# Substitutions in a minibinder against succinate dehydrogenase assembly factor 2

The surface covered by the binder is largely helical, with nonpolar side chains lying among polar and charged ones. It belongs to succinate dehydrogenase assembly factor 2 from Roseobacteraceae. All structures and binding outcomes here are computed, and none has been tested experimentally.

Target sequence: MTNVSDNEARLKRARMRSMRRGIKEMDLILVAYCEARLTTMDPATLTQYESLLNENDQDLYQWVSGQAEAPETLQTMVADIRSVALLATGGVGLRG

Starting binder, 79 residues: SFPIKLSEEKAEELKELQQELATAPYDGVDEIFDEIEELLSDYTENEEVKEILREIKKVREGGKSLFPLTIAITELLNQ

Predicted starting complex, target first:
């Protein structure tokens, strides 16, 4: 039987880990991502997000900002994080 | 739009300034902004440079995120 309270605990922990990063910009980016996506993630997507949260903040920031290429397994999620961050901060994206 | 061609030296300096922004405390960013503006001062008619300058202005006017600025710089460097 799936335990709903375990899923809620995972979501709360992921949100807290998103808010407490070592780079202030990563705080802002991941909080926006959680607000946009966290409660709609299916279990596989949440597991992938938890894995991304284990990565170091310098690497995450370089990937999300396009300064370095993300690992293949994270590229789709990193691109989604970037698009949400640009909407949340009013950026123009790579068009301009 | 046609990209400008930064010298290799200027492009490398800009990359270094972009990296400094990632870890700078917010009360330390004005000096980095000054250096970026000086580095790009000969190119202010270029649309990508104008976008960078607009994003710097937004942060100085109370914007809380450096992310749009970082993206604008990456766009110029990756042209």
């Amino acid at each position: 039987m799936t335990n709903v309270s375990d899923n809620e605990a995972r979501l709360k922990r992921a949100r807290m880990r998103s808010m407490r990063r070592g780079i202030k910009e990563m705080d802002l980016i991941l909080v926006a991502y959680c607000e946009a996506r966290l409660t709609t993630m299916d279990p596989a997507t949440l597991t992938q997000y938890e894995s991304l949260l284990n990565e170091n903040d310098q690497d995450l920031y370089q990937w999300v900002s396009g300064q370095a290429e993300a690992p293949e397994t994270l590229q789709t999620m990193v691109a989604d994080i970037r698009s949400v961050a640009l909407l949340a901060t009013g950026g123009v994206g790579l068009r301009g | 739009s046609f990209p400008i061609k930064l010298s290799e030296e200027k492009a490398e300096e800009l990359k270094e300034l972009q990296q400094e922004l990632a870890t700078a405390p917010y009360d330390g960013v004005d000096e980095i902004f000054d250096e970026i503006e000086e580095l790009l001062s000969d190119y202010t008619e270029n649309e990508e440079v104008k976008e960078i300058l607009r994003e710097i202005k937004k942060v100085r006017e109370g914007g809380k995120s450096l992310f749009p600025l970082t993206i604008a710089i990456t766009e110029l460097l990756n042209q």

The binder's fourth helix makes most of the starting contacts. Its F67 and I71 lie against a patch that includes target I29, V64 and L86, its T70 hydrogen-bonds to target Y61, and the backbone of its L66 hydrogen-bonds to target E25. Substitutions always refer to the binder, and each step starts from the best design so far.

## Step 1: L66I and F67M

Against the starting design, the L66I/F67M variant loses on predicted affinity. Both positions lie in helix 4, where L66 bonds to target E25 and F67 fills the patch around target I29, Y61 and V64. The variant cannot be placed reliably. Branched isoleucine may strain the helix, or flexible methionine may fill the patch poorly. Neither is kept.

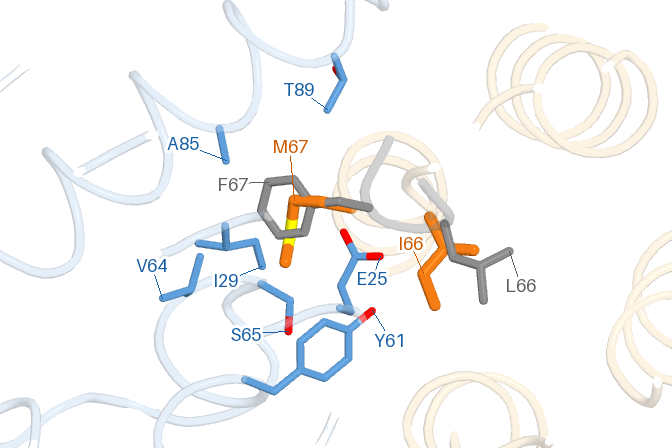
F67M and L66I near target E25, I29, Y61 and V64, with old side chains gray, new ones orange and target residues blue. Here and below, any dashes link polar atoms that lie close in one sampled model; the text counts only contacts that most of the models share.

## Step 2: T70L and E75K

Given T70L and E75K, the binder is expected to bind much worse, and no dependable pose emerges. Leucine lacks the hydroxyl that T70 offers target Y61, while lysine reverses a helix 4 charge beside target L94. Either could be responsible, and both are dropped.

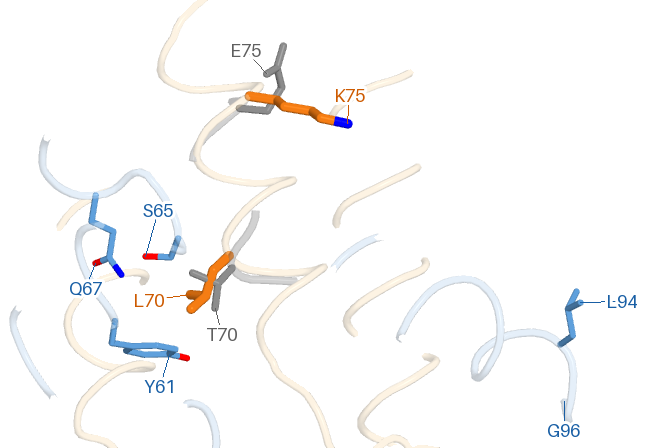
T70L and E75K with target Y61, S65, Q67 and L94.

## Step 3: Q18N and G63A

The Q18N/G63A variant is predicted to bind more strongly than the best design so far. In helix 1, Q18 rests against target Q67, which the shorter asparagine only grazes. Loop position 63 makes no lasting contact before or after, and binder T74 loses its hydrogen bond to the backbone of target S65. These contacts do not explain the gain, though alanine might stiffen the loop. Both substitutions carry forward.

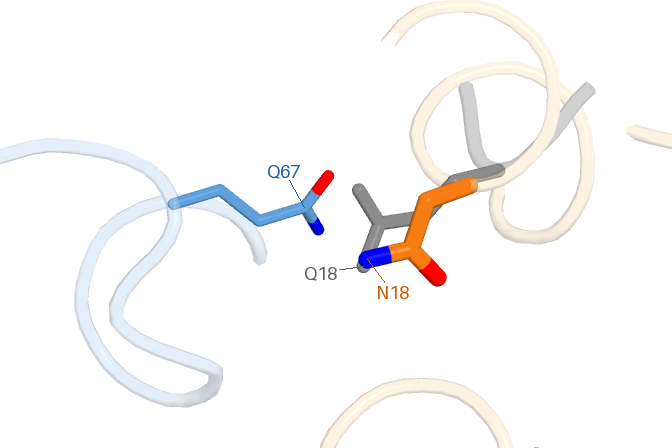
Q18N beside target Q67.

## Step 4: Q19R and S65G

Introducing Q19R and S65G produces a predicted loss in binding. Position 19, in helix 1, only brushes target Q62 and Q67 with either side chain. The binder's loop residue S65 hydrogen-bonds to target E25 and contacts target T89, whereas glycine keeps just a faint contact with target E25, and the pose moves. Losing the hydroxyl and loosening the loop are plausible causes. The pair is discarded.

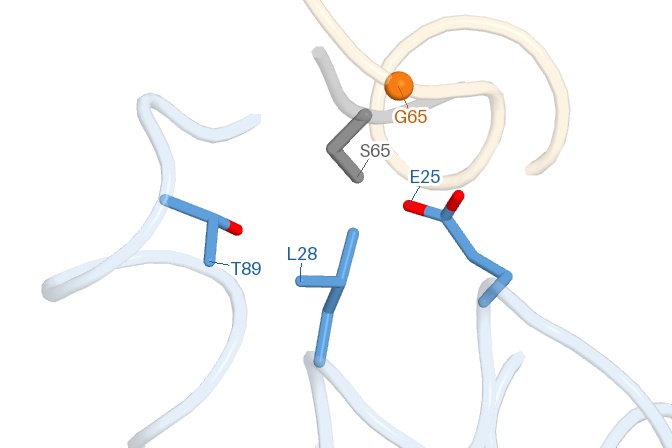
S65G with target E25, L28 and T89.

## Step 5: E51D and A72R

With E51D and A72R, predicted binding suffers badly. Neither E51 in helix 3 nor A72 in helix 4 has a stable target contact, yet the variant has no reliable pose. The contacts offer no explanation, although a long, charged arginine might disturb the packing of helix 4. Neither is retained.

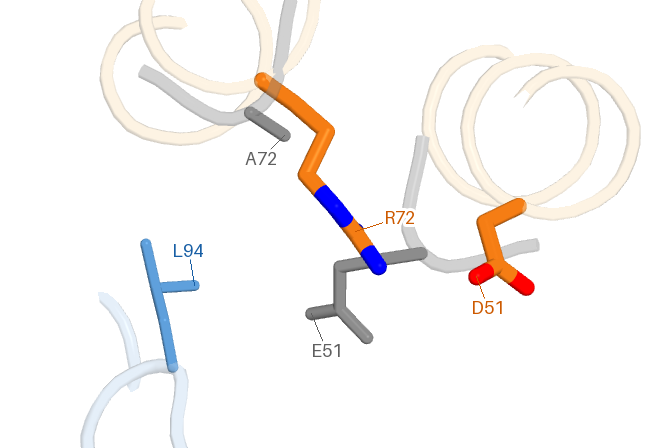
E51D and A72R, with target L94.

## Step 6: T70N and I71W

The T70N/I71W variant loses heavily on predicted affinity and finds no convincing placement. Asparagine can form hydrogen bonds, but its geometry differs from that of the threonine facing target Y61. Tryptophan may be too large for the space I71 occupies against target S65, R82, L86 and L94. Both are rejected.

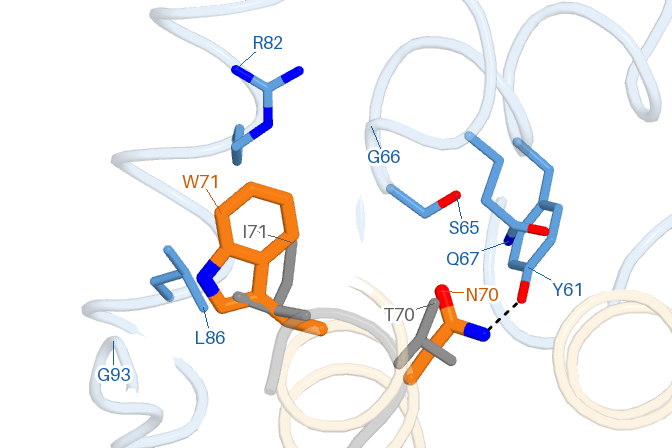
I71W and T70N among target Y61, S65, R82 and L86.

## Step 7: F67L and N78L

If the binder receives F67L and N78L, it is expected to bind better. L67 retains phenylalanine's contacts with target I29, Y61, V64 and S65, while giving up target A85 and L86. Position 78, late in helix 4, merely skims target G66 in both designs. Binder T70 gains contact with target S65, and binder P68 leaves target T89.

The smaller L67 may let the helix settle differently, or L78 may stabilize it, since leucine favors helices more than asparagine does. Both join the best design so far.

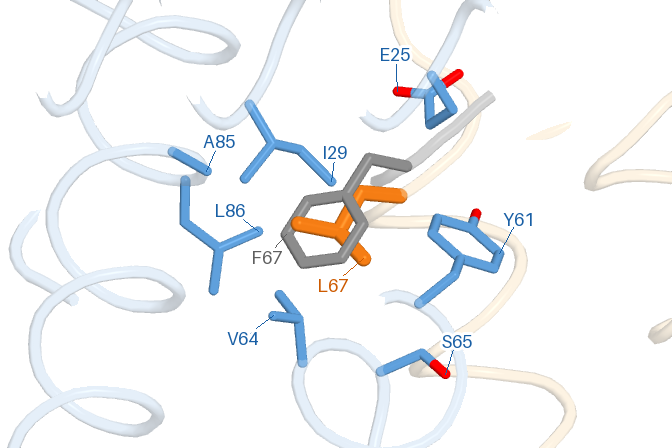
F67L against target I29, Y61, V64 and S65.

## Step 8: L66F and L67R

The L66F/L67R variant is computed to bind far less strongly, with no trustworthy pose. Arginine brings a charge to the largely nonpolar patch around target I29 and V64, where burial would probably be costly. Added bulk at position 66, by target E25, may also contribute. Neither is kept.

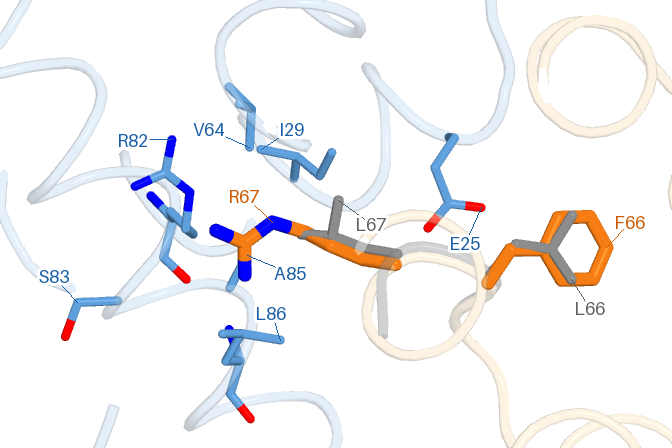
L67R and L66F, with the variant laid onto the earlier design's pose, near target E25, I29, V64 and L86.

## Step 9: V59K and K64L

V59K and K64L produce essentially no net change in predicted binding. Position 59 in helix 3 forms no lasting contact, and loop position 64 only grazes target E25 and L28 as lysine or leucine. Binder L66 gains packing against target E25, without evident benefit. The best design so far stands.

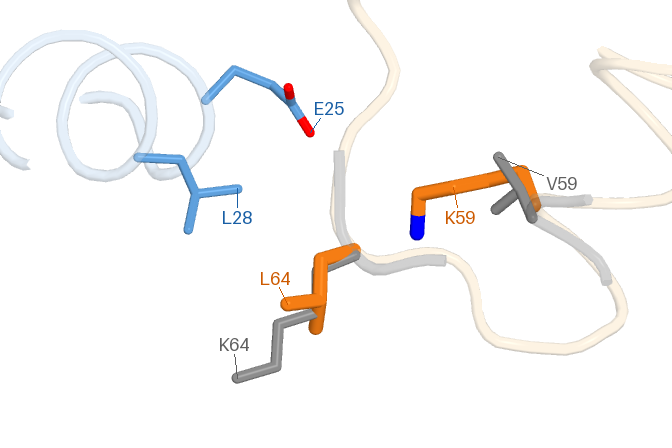
K64L and V59K, with target E25 and L28.

## Step 10: V59K and T70M

With V59K and T70M, predicted binding falls sharply, and the pose becomes uncertain. T70 hydrogen-bonds to target Y61 and also contacts target S65 and Q67. Methionine is longer and has no hydroxyl. Because V59K was tolerated in step 9, T70M is the likelier cause. Both are dropped.

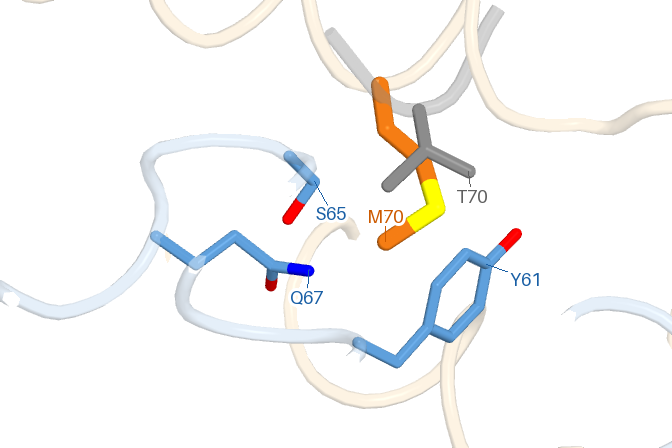
T70M with target Y61, S65 and Q67.

## Step 11: N18T and L66Q

The N18T/L66Q variant roughly ties on predicted affinity. Threonine, like asparagine, scarcely reaches target Q67. Q66 preserves the backbone hydrogen bond to target E25 and adds packing against it. A bond made by the main chain can survive a change of side chain, which may explain the tolerance. Neither is adopted.

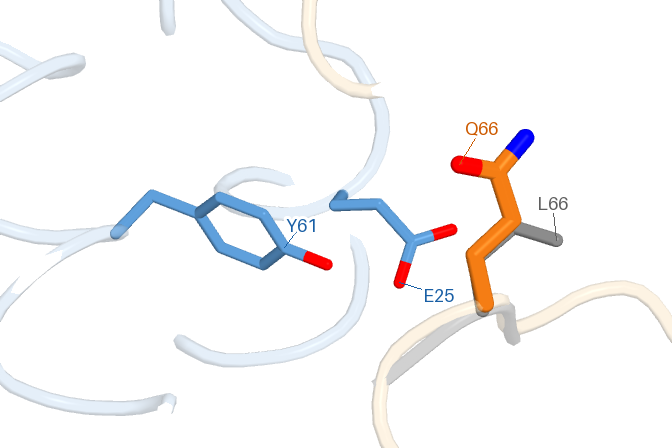
L66Q near target E25 and Y61.

## Step 12: P68L and T70M

Given P68L and T70M, the binder is expected to bind far worse. Position 68 in helix 4 trades target L86 for target I29 and T89, while M70 loses both the hydrogen bond and the packing with target Y61. As the binder shifts, its A22 moves from target Y61 to target Q67, its S65 stops hydrogen-bonding to target E25, and its L67 leaves target V64. The new contacts apparently cannot replace the old ones, and the pair is discarded.

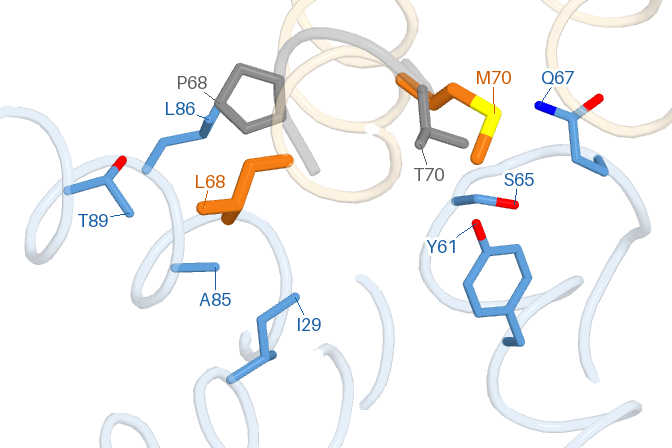
T70M and P68L among target I29, Y61, S65, L86 and T89.

## Step 13: N18R and A22P

The N18R/A22P variant is predicted to bind more strongly than the best design so far. Where asparagine hardly reaches target Q67, the long arginine lies against it and forms a hydrogen bond. In the loop after helix 1, P22 keeps alanine's contact with target Y61 and adds target E25, and its ring may also steady the backbone. Binder L66 gains packing on target E25, while binder T74 leaves target G66. Either substitution could account for the gain, and both carry forward.

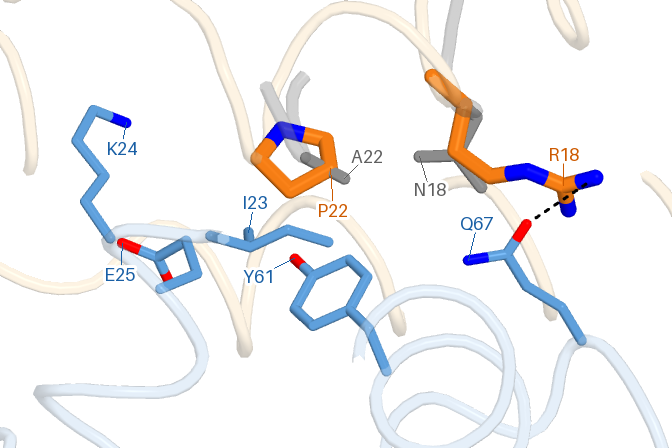
A22P and N18R with target E25, Y61 and Q67.

## Step 14: E55Q and V59K

E55Q and V59K produce no appreciable change in predicted binding. Both helix 3 positions lack stable target contacts before and after, which probably explains why their charges matter little. Binder P22 loses its contact with target E25 at no clear cost. Neither is adopted.

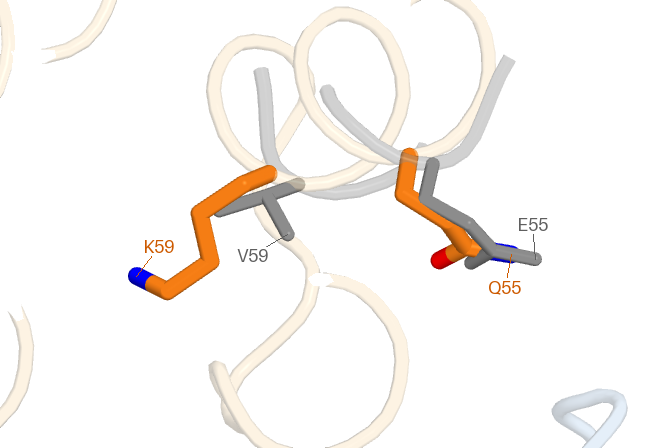
E55Q and V59K, with no target residue close enough to draw.

## Step 15: L53V and K64L

With L53V and K64L, predicted binding is about the same. Position 53 in helix 3 does not engage the target as either residue, and position 64 again just brushes target E25 and L28. Leucine seems too peripheral there to add useful packing. The best design so far is unchanged.

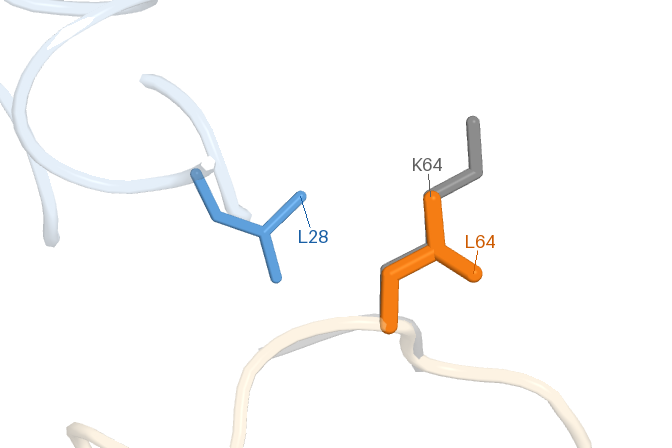
K64L beside target L28.

## Step 16: V59K and T70M

Against the best design so far, now carrying R18 and P22, the V59K/T70M variant loses heavily on predicted affinity. K59 makes no lasting contact. M70 still touches target Y61, but loses the hydrogen bond and the contact with target S65. Binder L67 also leaves target Y61, and binder P22 leaves target E25. The tolerance of V59K in steps 9 and 14 again points to position 70. Neither is kept.

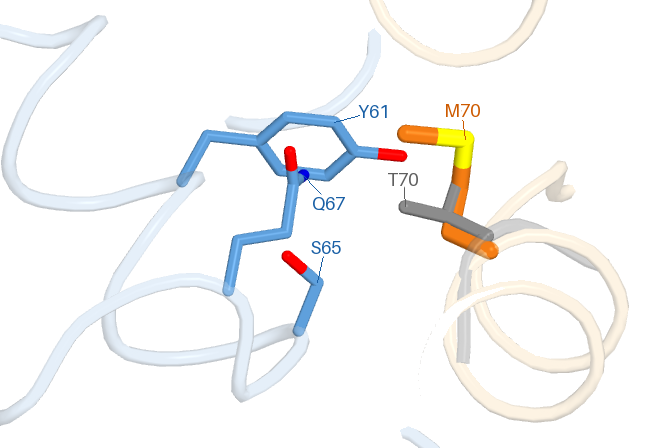
T70M among target Y61, S65 and Q67.

## The final design

The best design overall comes from step 13. It differs from the start by Q18R, A22P, G63A, F67L and N78L, has a confidently modelled interface, and is predicted to bind far better.

Final binder: SFPIKLSEEKAEELKELRQELPTAPYDGVDEIFDEIEELLSDYTENEEVKEILREIKKVREGAKSLLPLTIAITELLLQ

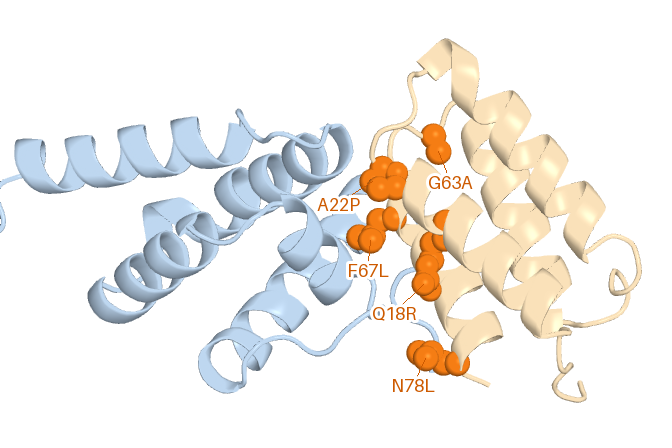
The final complex, with the target pale blue, the binder pale orange and side chains that differ from the start as orange spheres.

## What this target wants from a binder

The predictions favor an interface carried by helix 4. Position 67 suits a nonpolar side chain, leucine in the best design, against target I29, Y61, V64 and L86. Binder P68 and I71 extend the cover over target L86. Position 70 favors threonine, hydrogen-bonded to target Y61: every variant replacing it fares far worse, although each also carries another substitution. Position 66 reaches target E25 through its backbone and accommodates leucine or glutamine.

At the rim, the predictions favor R18 reaching target Q67 together with P22 against target Y61. They caution against charge at binder position 67, a large ring at 71, glycine at 65, and the combination of E51D with A72R, despite its lack of direct contacts. The substitutions tried at binder positions 53, 55, 59 and 64 appear tolerated but offer no predicted gain.